# Fitting a nanobody to the virus protein phiCh1-VP81

How does a binder grip a surface where charged and greasy side chains sit side by side? This site on phiCh1-VP81 mixes glutamates, aspartates and arginines with leucines, isoleucine and tyrosines across helices, strands and loops. Covering a polar group strips away its water, so each contact must repay that cost.

Target sequence: MTEEIDVHVTATAKSKAFRMYTERELVDIARSAYRGDLRTFQKGNQSEFHALSEDYAVVIKPENGGLVVITQMHQHEDYNRAEVYRYVDSIRSASTDDRGDRRVES

Starting binder, a 126-residue nanobody (VHH): QVQLVESGGGLVQAGGSLRLSCAVSGRTFRVYAVGWFRQAPGKEREFVAGIRASGGKTYVADSAKGRFTISRDNAKNSVYLQMDSLKPEDTALYYCAATDLLLGGGERGFYEADYWGQGTQVTVSS

Numbering is sequential along each chain, rather than following an antibody scheme, and all edits are in the binder. Every structure and binding outcome here is a computed estimate, and none has been measured.

## 1. Ser54His + Gly104Ser

Problem: Ser54 in CDR2 rests on target Tyr21 and Glu25, while Gly104 in CDR3 has no steady contact. Do these edits favour or disfavour complex formation?

Solution: Favour it, by prediction, so this mutant becomes the current lead. The pose shifts. His54 keeps both contacts and adds target Ile29, while Ser104 grazes target Tyr85. Binder Leu103 gains packing and a backbone hydrogen bond with that tyrosine, and binder Thr28 loses its hydrogen bond to target Asp37. The histidine ring plausibly covers more surface, but this pair alone cannot assign credit.

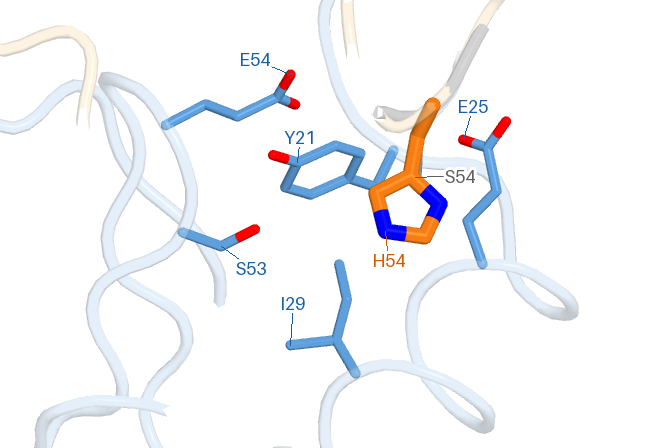
Ser54His near target Tyr21, Glu25 and Ile29, with the old side chain gray, the new one orange and target residues blue. In every panel, a dashed line is a polar contact in that particular model; the discussion ignores those that don't recur across predictions.

## 2. Ala33Pro

Problem: Ala33 in CDR1 only brushes target Glu54. Does proline help or harm binding?

Solution: It is predicted to harm. Pro33 packs against that glutamate, but the pose moves. CDR1 gains contacts with target Ser32, Arg35 and Asp37, while binder Gly55 loses its hydrogen bond to target Glu25, and binder Ala53 and Leu101 lose packing. The rearrangement apparently costs more than it returns.

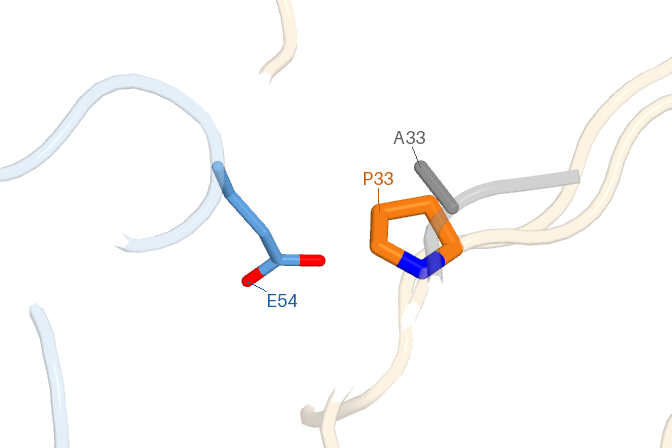
Ala33Pro beside target Glu54.

## 3. His54Ser + Leu102Gly

Problem: His54 covers target Tyr21, Glu25 and Ile29. Leu102 in CDR3 lies against target Glu54, and their backbones share a hydrogen bond. What is the likely effect?

Solution: Likely a large loss in binding. No reliable pose emerges. Both edits remove side-chain bulk, and either could be responsible.

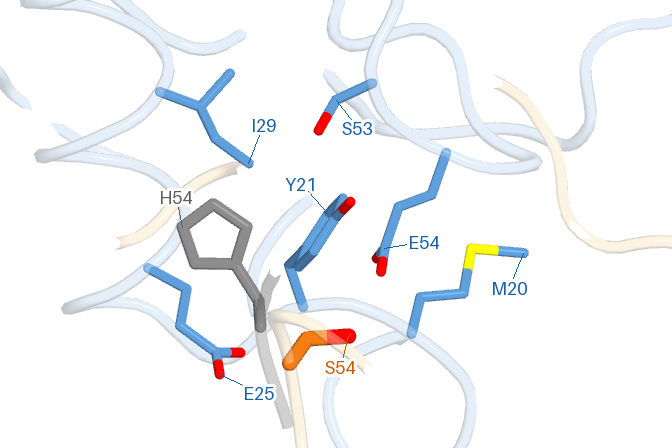
His54Ser near target Tyr21, Glu25 and Ile29.

## 4. Leu102Asp

Problem: Leu102 meets target Glu54 through both packing and a backbone hydrogen bond. What is the expected effect of aspartate?

Solution: It is expected to diminish binding greatly, and the complex cannot be modelled confidently. Losing leucine's nonpolar bulk probably matters, and a carboxylate near target Glu54 and Asp55 may add repulsion.

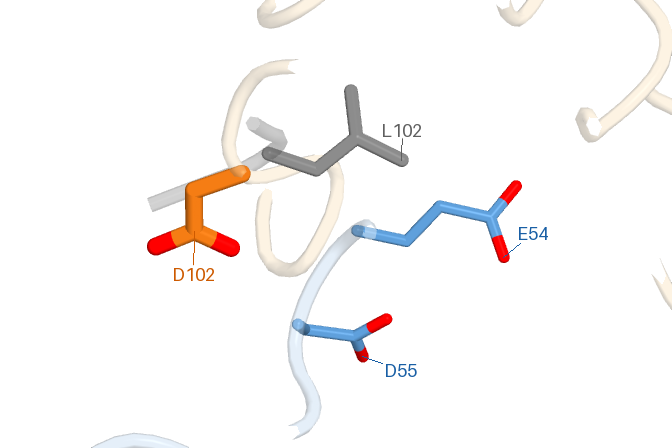
Leu102Asp beside target Glu54 and Asp55.

## 5. Val31Ile + His54Ser

Problem: Val31 in CDR1 touches target Leu38, and His54 spans target Tyr21, Glu25 and Ile29. Does this mutant weaken or strengthen the association?

Solution: It weakens the predicted association sharply. Ile31 reaches target Asp37 as well as Leu38, but Ser54 retains only target Glu25. Binder Thr28 regains its hydrogen bond to target Asp37, and binder Arg27 moves away from the like charge of target Arg35. These gains seem too small to offset the lost ring.

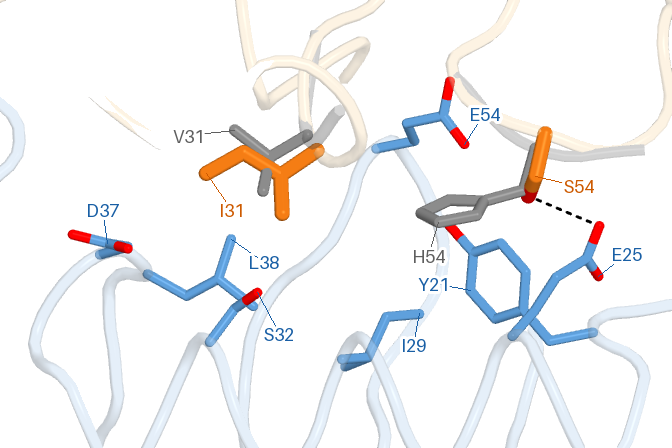
Val31Ile + His54Ser near target Tyr21, Glu25, Ile29, Asp37 and Leu38.

## 6. His54Ser

Problem: His54 sits on target Tyr21, Glu25 and Ile29. Is complex formation favoured or disfavoured by serine alone?

Solution: Strongly disfavoured, in the prediction. Ser54 again touches only target Glu25, and binder Thr28 and Arg27 behave as in mutant 5. Binder Leu103 also leaves target Val88, and binder Asp114 loses a salt bridge to target Arg92. This edit isolates histidine's value, which probably lies in covering the tyrosine and isoleucine.

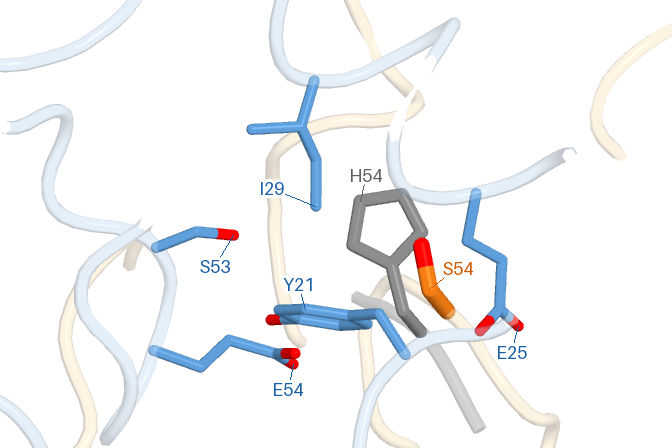
His54Ser beside target Tyr21, Glu25 and Ile29.

## 7. Arg52Asn + Leu103Tyr

Problem: Arg52 in CDR2 forms salt bridges with target Glu54 and Asp55. Leu103 packs against target Tyr85 and Val88, with backbone hydrogen bonds to target Arg81 and Tyr85. Do the edits help or harm?

Solution: They do severe harm to predicted binding, leaving no trustworthy pose. Asparagine lacks arginine's charge and reach, and tyrosine may crowd its neighbours, but their effects cannot be separated.

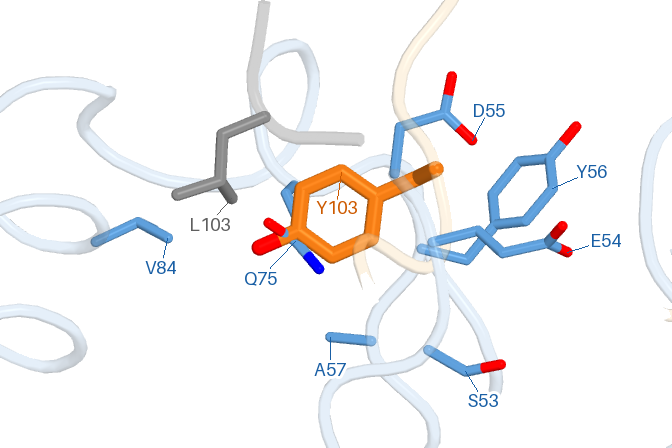
Leu103Tyr laid onto the current lead's pose, near target Glu54, Asp55, Tyr56 and Val84.

## 8. Val31Gln + Leu102Thr

Problem: Val31 rests on target Leu38, and Leu102 on target Glu54. What is the likely effect of these edits?

Solution: Likely a steep drop in binding, with no dependable placement of the binder. Both swap a hydrocarbon side chain for a polar one, so lost packing at either position could explain it.

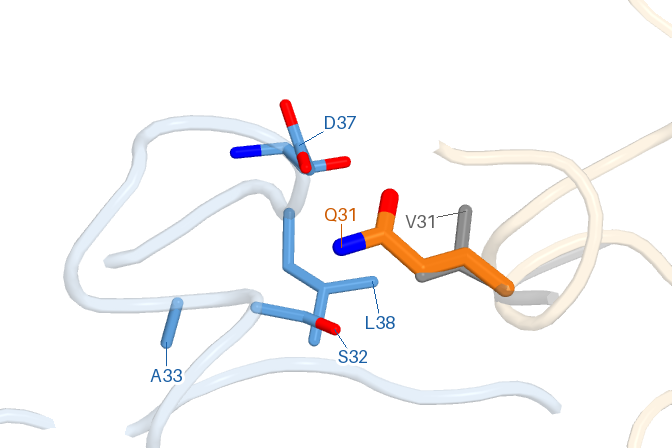
Val31Gln laid onto the current lead's pose, near target Ser32, Asp37 and Leu38.

## 9. Gly55Asp + Tyr115Leu

Problem: The backbone of Gly55 in CDR2 hydrogen-bonds to target Glu25, while Tyr115 in CDR3 skims target Arg99. What effect on binding is expected?

Solution: Binding is expected to diminish greatly, and the pose becomes uncertain. Aspartate could repel target Glu25 or strain a turn suited to glycine, though a contribution from Leu115 cannot be excluded.

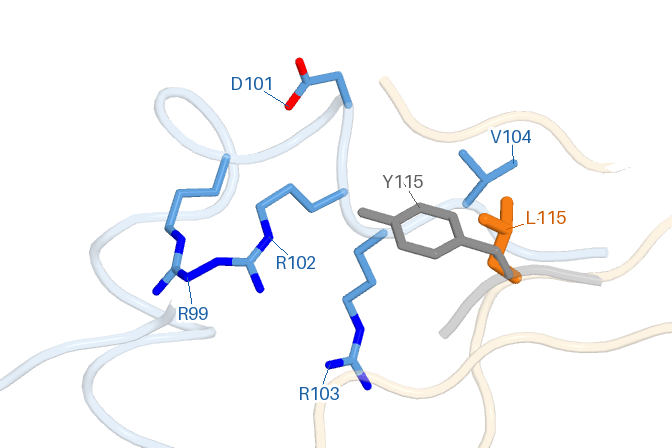
Tyr115Leu laid onto the current lead's pose, near target Arg99, Asp101 and Arg102.

## 10. Ala33Arg

Problem: Ala33 makes only glancing contact with target Glu54. Does arginine weaken or strengthen the association?

Solution: It is predicted to weaken it greatly, and no convincing complex forms. Opposite charges are evidently not enough. Together with the proline result, this suggests that position 33 has little room beyond a methyl group.

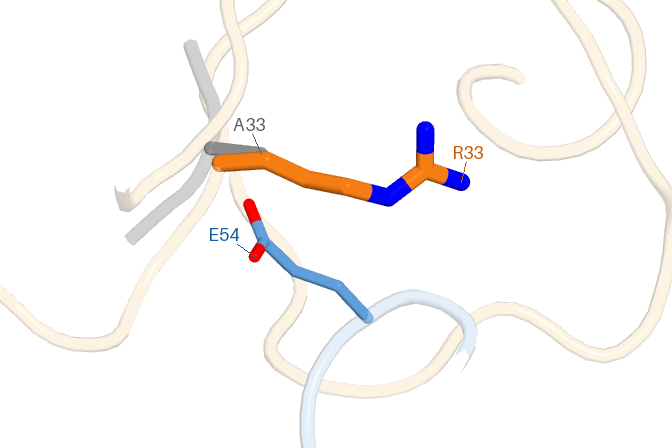
Ala33Arg beside target Glu54.

## 11. Asp100Ser

Problem: Asp100 in CDR3 forms a salt bridge with target Arg39 and a backbone-to-backbone hydrogen bond with target Glu54. Does serine favour or disfavour complex formation?

Solution: It favours it in the model, and this mutant becomes the current lead. Ser100 keeps the backbone bond but gives up the salt bridge. Binder Leu101 and Leu103 leave target Val88, and Leu103 loses its hydrogen bond to target Tyr85. These losses do not explain the gain. Perhaps serine is cheaper to bury than a carboxylate.

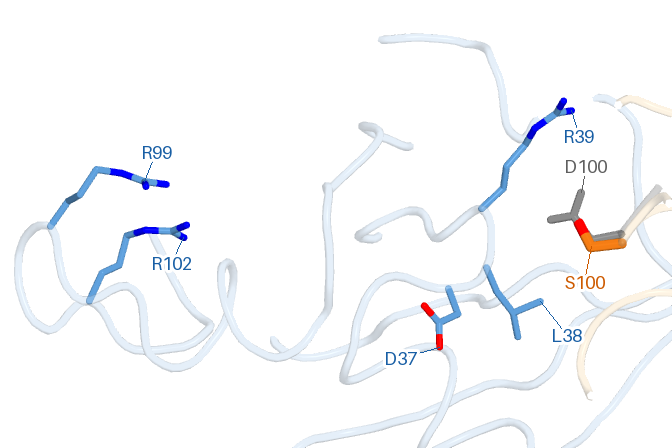
Asp100Ser near target Asp37, Leu38 and Arg39.

## 12. Arg52Tyr

Problem: Arg52 packs on target Glu54 and pairs with the charges of both target Glu54 and Asp55. Does tyrosine help or harm?

Solution: It harms predicted binding. Tyr52 touches both acids and hydrogen-bonds to Asp55, but the salt bridges disappear, as does binder Ala53's packing on target Glu54. A neutral hydroxyl seems a poor substitute for a positive charge here.

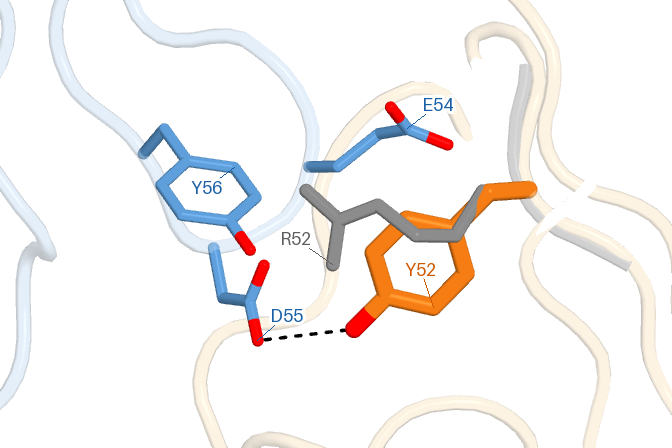
Arg52Tyr beside target Glu54, Asp55 and Tyr56.

## 13. Leu101Asp

Problem: Leu101 in CDR3 lies against target Leu52. What is the likely effect of aspartate?

Solution: Likely a loss in binding. Asp101 gains a salt bridge to target Arg39 and a hydrogen bond to target Gln75, but abandons the leucine. The polar contacts probably fail to repay the lost hydrophobic packing and the cost of dehydrating a charge.

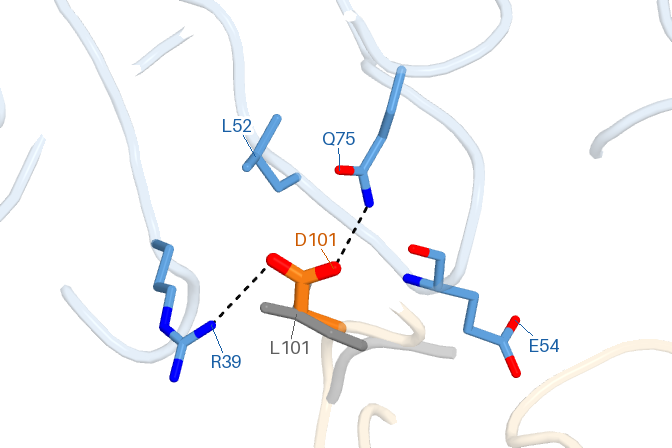
Leu101Asp among target Arg39, Leu52 and Gln75.

## 14. Ala53Pro

Problem: Ala53 in CDR2 packs against target Glu54 and hydrogen-bonds to it through the backbone. What should proline do to binding?

Solution: It is expected to diminish binding greatly. Pro53 keeps the packing but loses the hydrogen bond, most likely because proline has no backbone NH to donate.

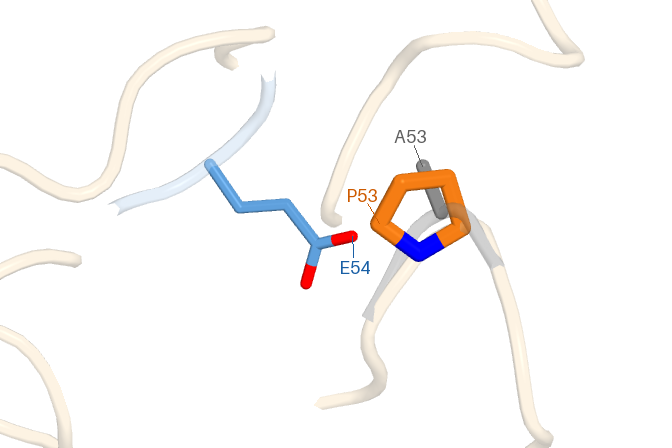
Ala53Pro beside target Glu54.

## 15. Val31Asn + Leu102Gln

Problem: Val31 contacts target Leu38, while Leu102 packs and bonds with target Glu54. Does this mutant weaken or strengthen the association?

Solution: The predicted association is far weaker, with no settled pose. As in mutant 8, two nonpolar contacts become polar, which probably spoils packing, but neither edit can be singled out.

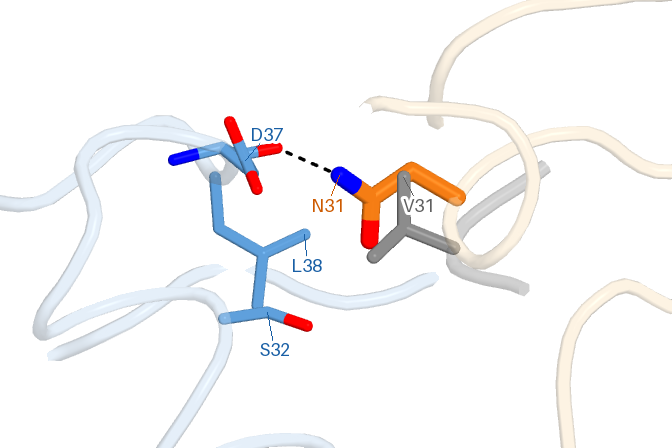
Val31Asn near target Ser32, Asp37 and Leu38.

## 16. His54Lys + Ser100Asp

Problem: His54 covers target Tyr21, Glu25 and Ile29, and Ser100 bonds backbone to backbone with target Glu54. Is complex formation favoured or disfavoured?

Solution: Heavily disfavoured, by prediction, and no credible pose remains. The previous lead held its pose with Asp100 and differs from this mutant only at position 54, which implicates lysine. Its flexible chain probably cannot replace a flat ring, even beside a glutamate.

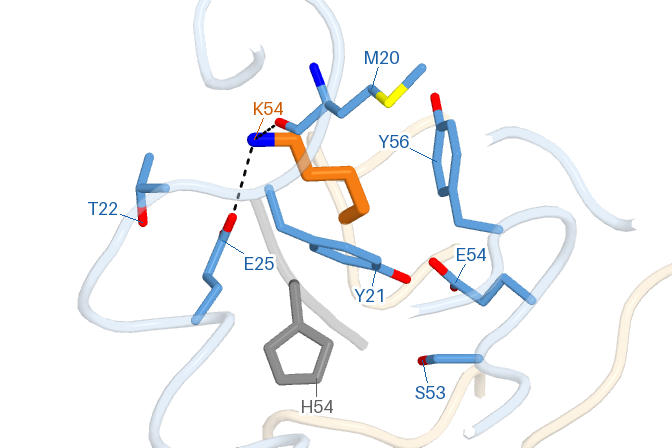
His54Lys near target Tyr21, Glu25 and Tyr56.

## 17. Val31Ile + Leu102Gly

Problem: Val31 sits on target Leu38, and Leu102 on target Glu54. Do these edits help or harm?

Solution: They are predicted to harm badly, leaving the binder without a reliable position. Ile31 allowed a pose in mutant 5, so suspicion falls on Gly102, which removes packing and may loosen the loop.

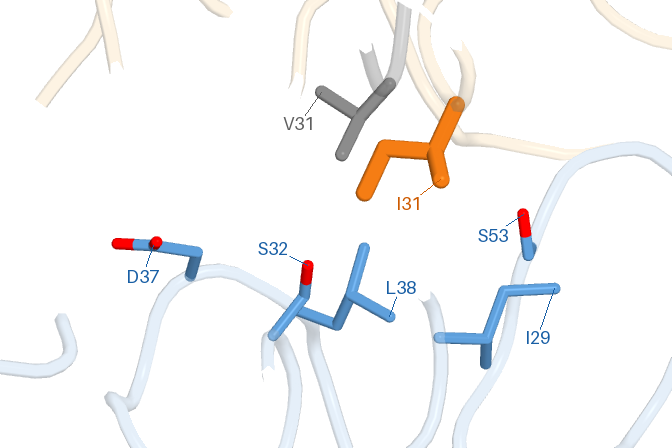
Val31Ile near target Ser32, Asp37 and Leu38.

## 18. Thr28Ala

Problem: Thr28 in CDR1 rests against target Asp37. What is the likely effect of alanine?

Solution: Likely a gain in binding, and this mutant becomes the current lead. Ala28 keeps the contact, and binder Arg27 gains a hydrogen bond to the backbone of target Arg35. Threonine's hydrogen bond to the aspartate was already absent, so trimming it may cost little while letting the loop settle.

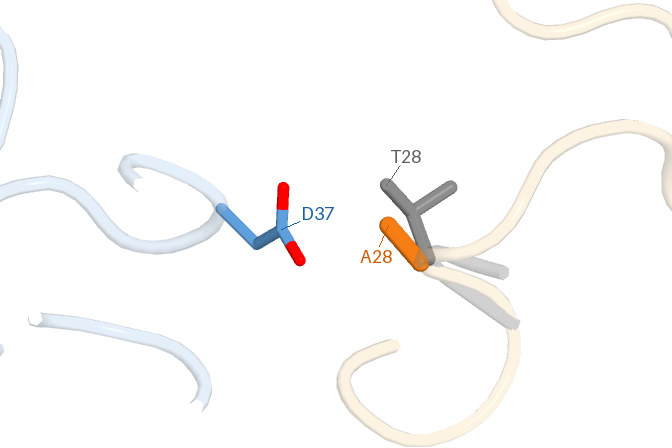
Thr28Ala beside target Asp37.

## What this target wants

The best design carries Thr28Ala + Ser54His + Asp100Ser + Gly104Ser. Its modelled interface is confident, and its predicted binding is far better than the starting design's.

Final sequence: QVQLVESGGGLVQAGGSLRLSCAVSGRAFRVYAVGWFRQAPGKEREFVAGIRAHGGKTYVADSAKGRFTISRDNAKNSVYLQMDSLKPEDTALYYCAATSLLLSGGERGFYEADYWGQGTQVTVSS

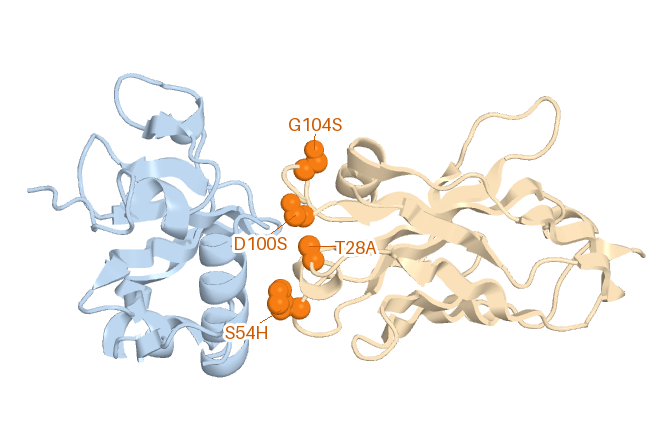
The final complex, with the target pale blue, the binder pale orange and side chains that differ from the start as orange spheres.

The predictions favor an interface centred on target Glu54, which takes backbone hydrogen bonds from binder Ala53, Ser100 and Leu102. In CDR2, they favor Arg52's positive charge against target Glu54 and Asp55, and His54's ring over target Tyr21, Glu25 and Ile29. Binder Gly55 adds a backbone bond to target Glu25.

In CDR3, they favor a small neutral residue at 100 and leucines at 101 and 102, with Leu101 against target Arg39 and Leu52. In CDR1, they favor alanine at 28 and 33. Binder Val31 covers target Leu38, while binder Arg27 and Arg30 pair with target Asp37 and Asp28 respectively, although none of these three is edited alone.

The predictions argue against proline at 53, larger residues at 33, serine or lysine at 54, and aspartate at 100 through 102. Every mutant that replaces Leu102 loses its pose. Above all, they warn against trading a well-packed side chain for a charge merely because an opposite charge lies nearby.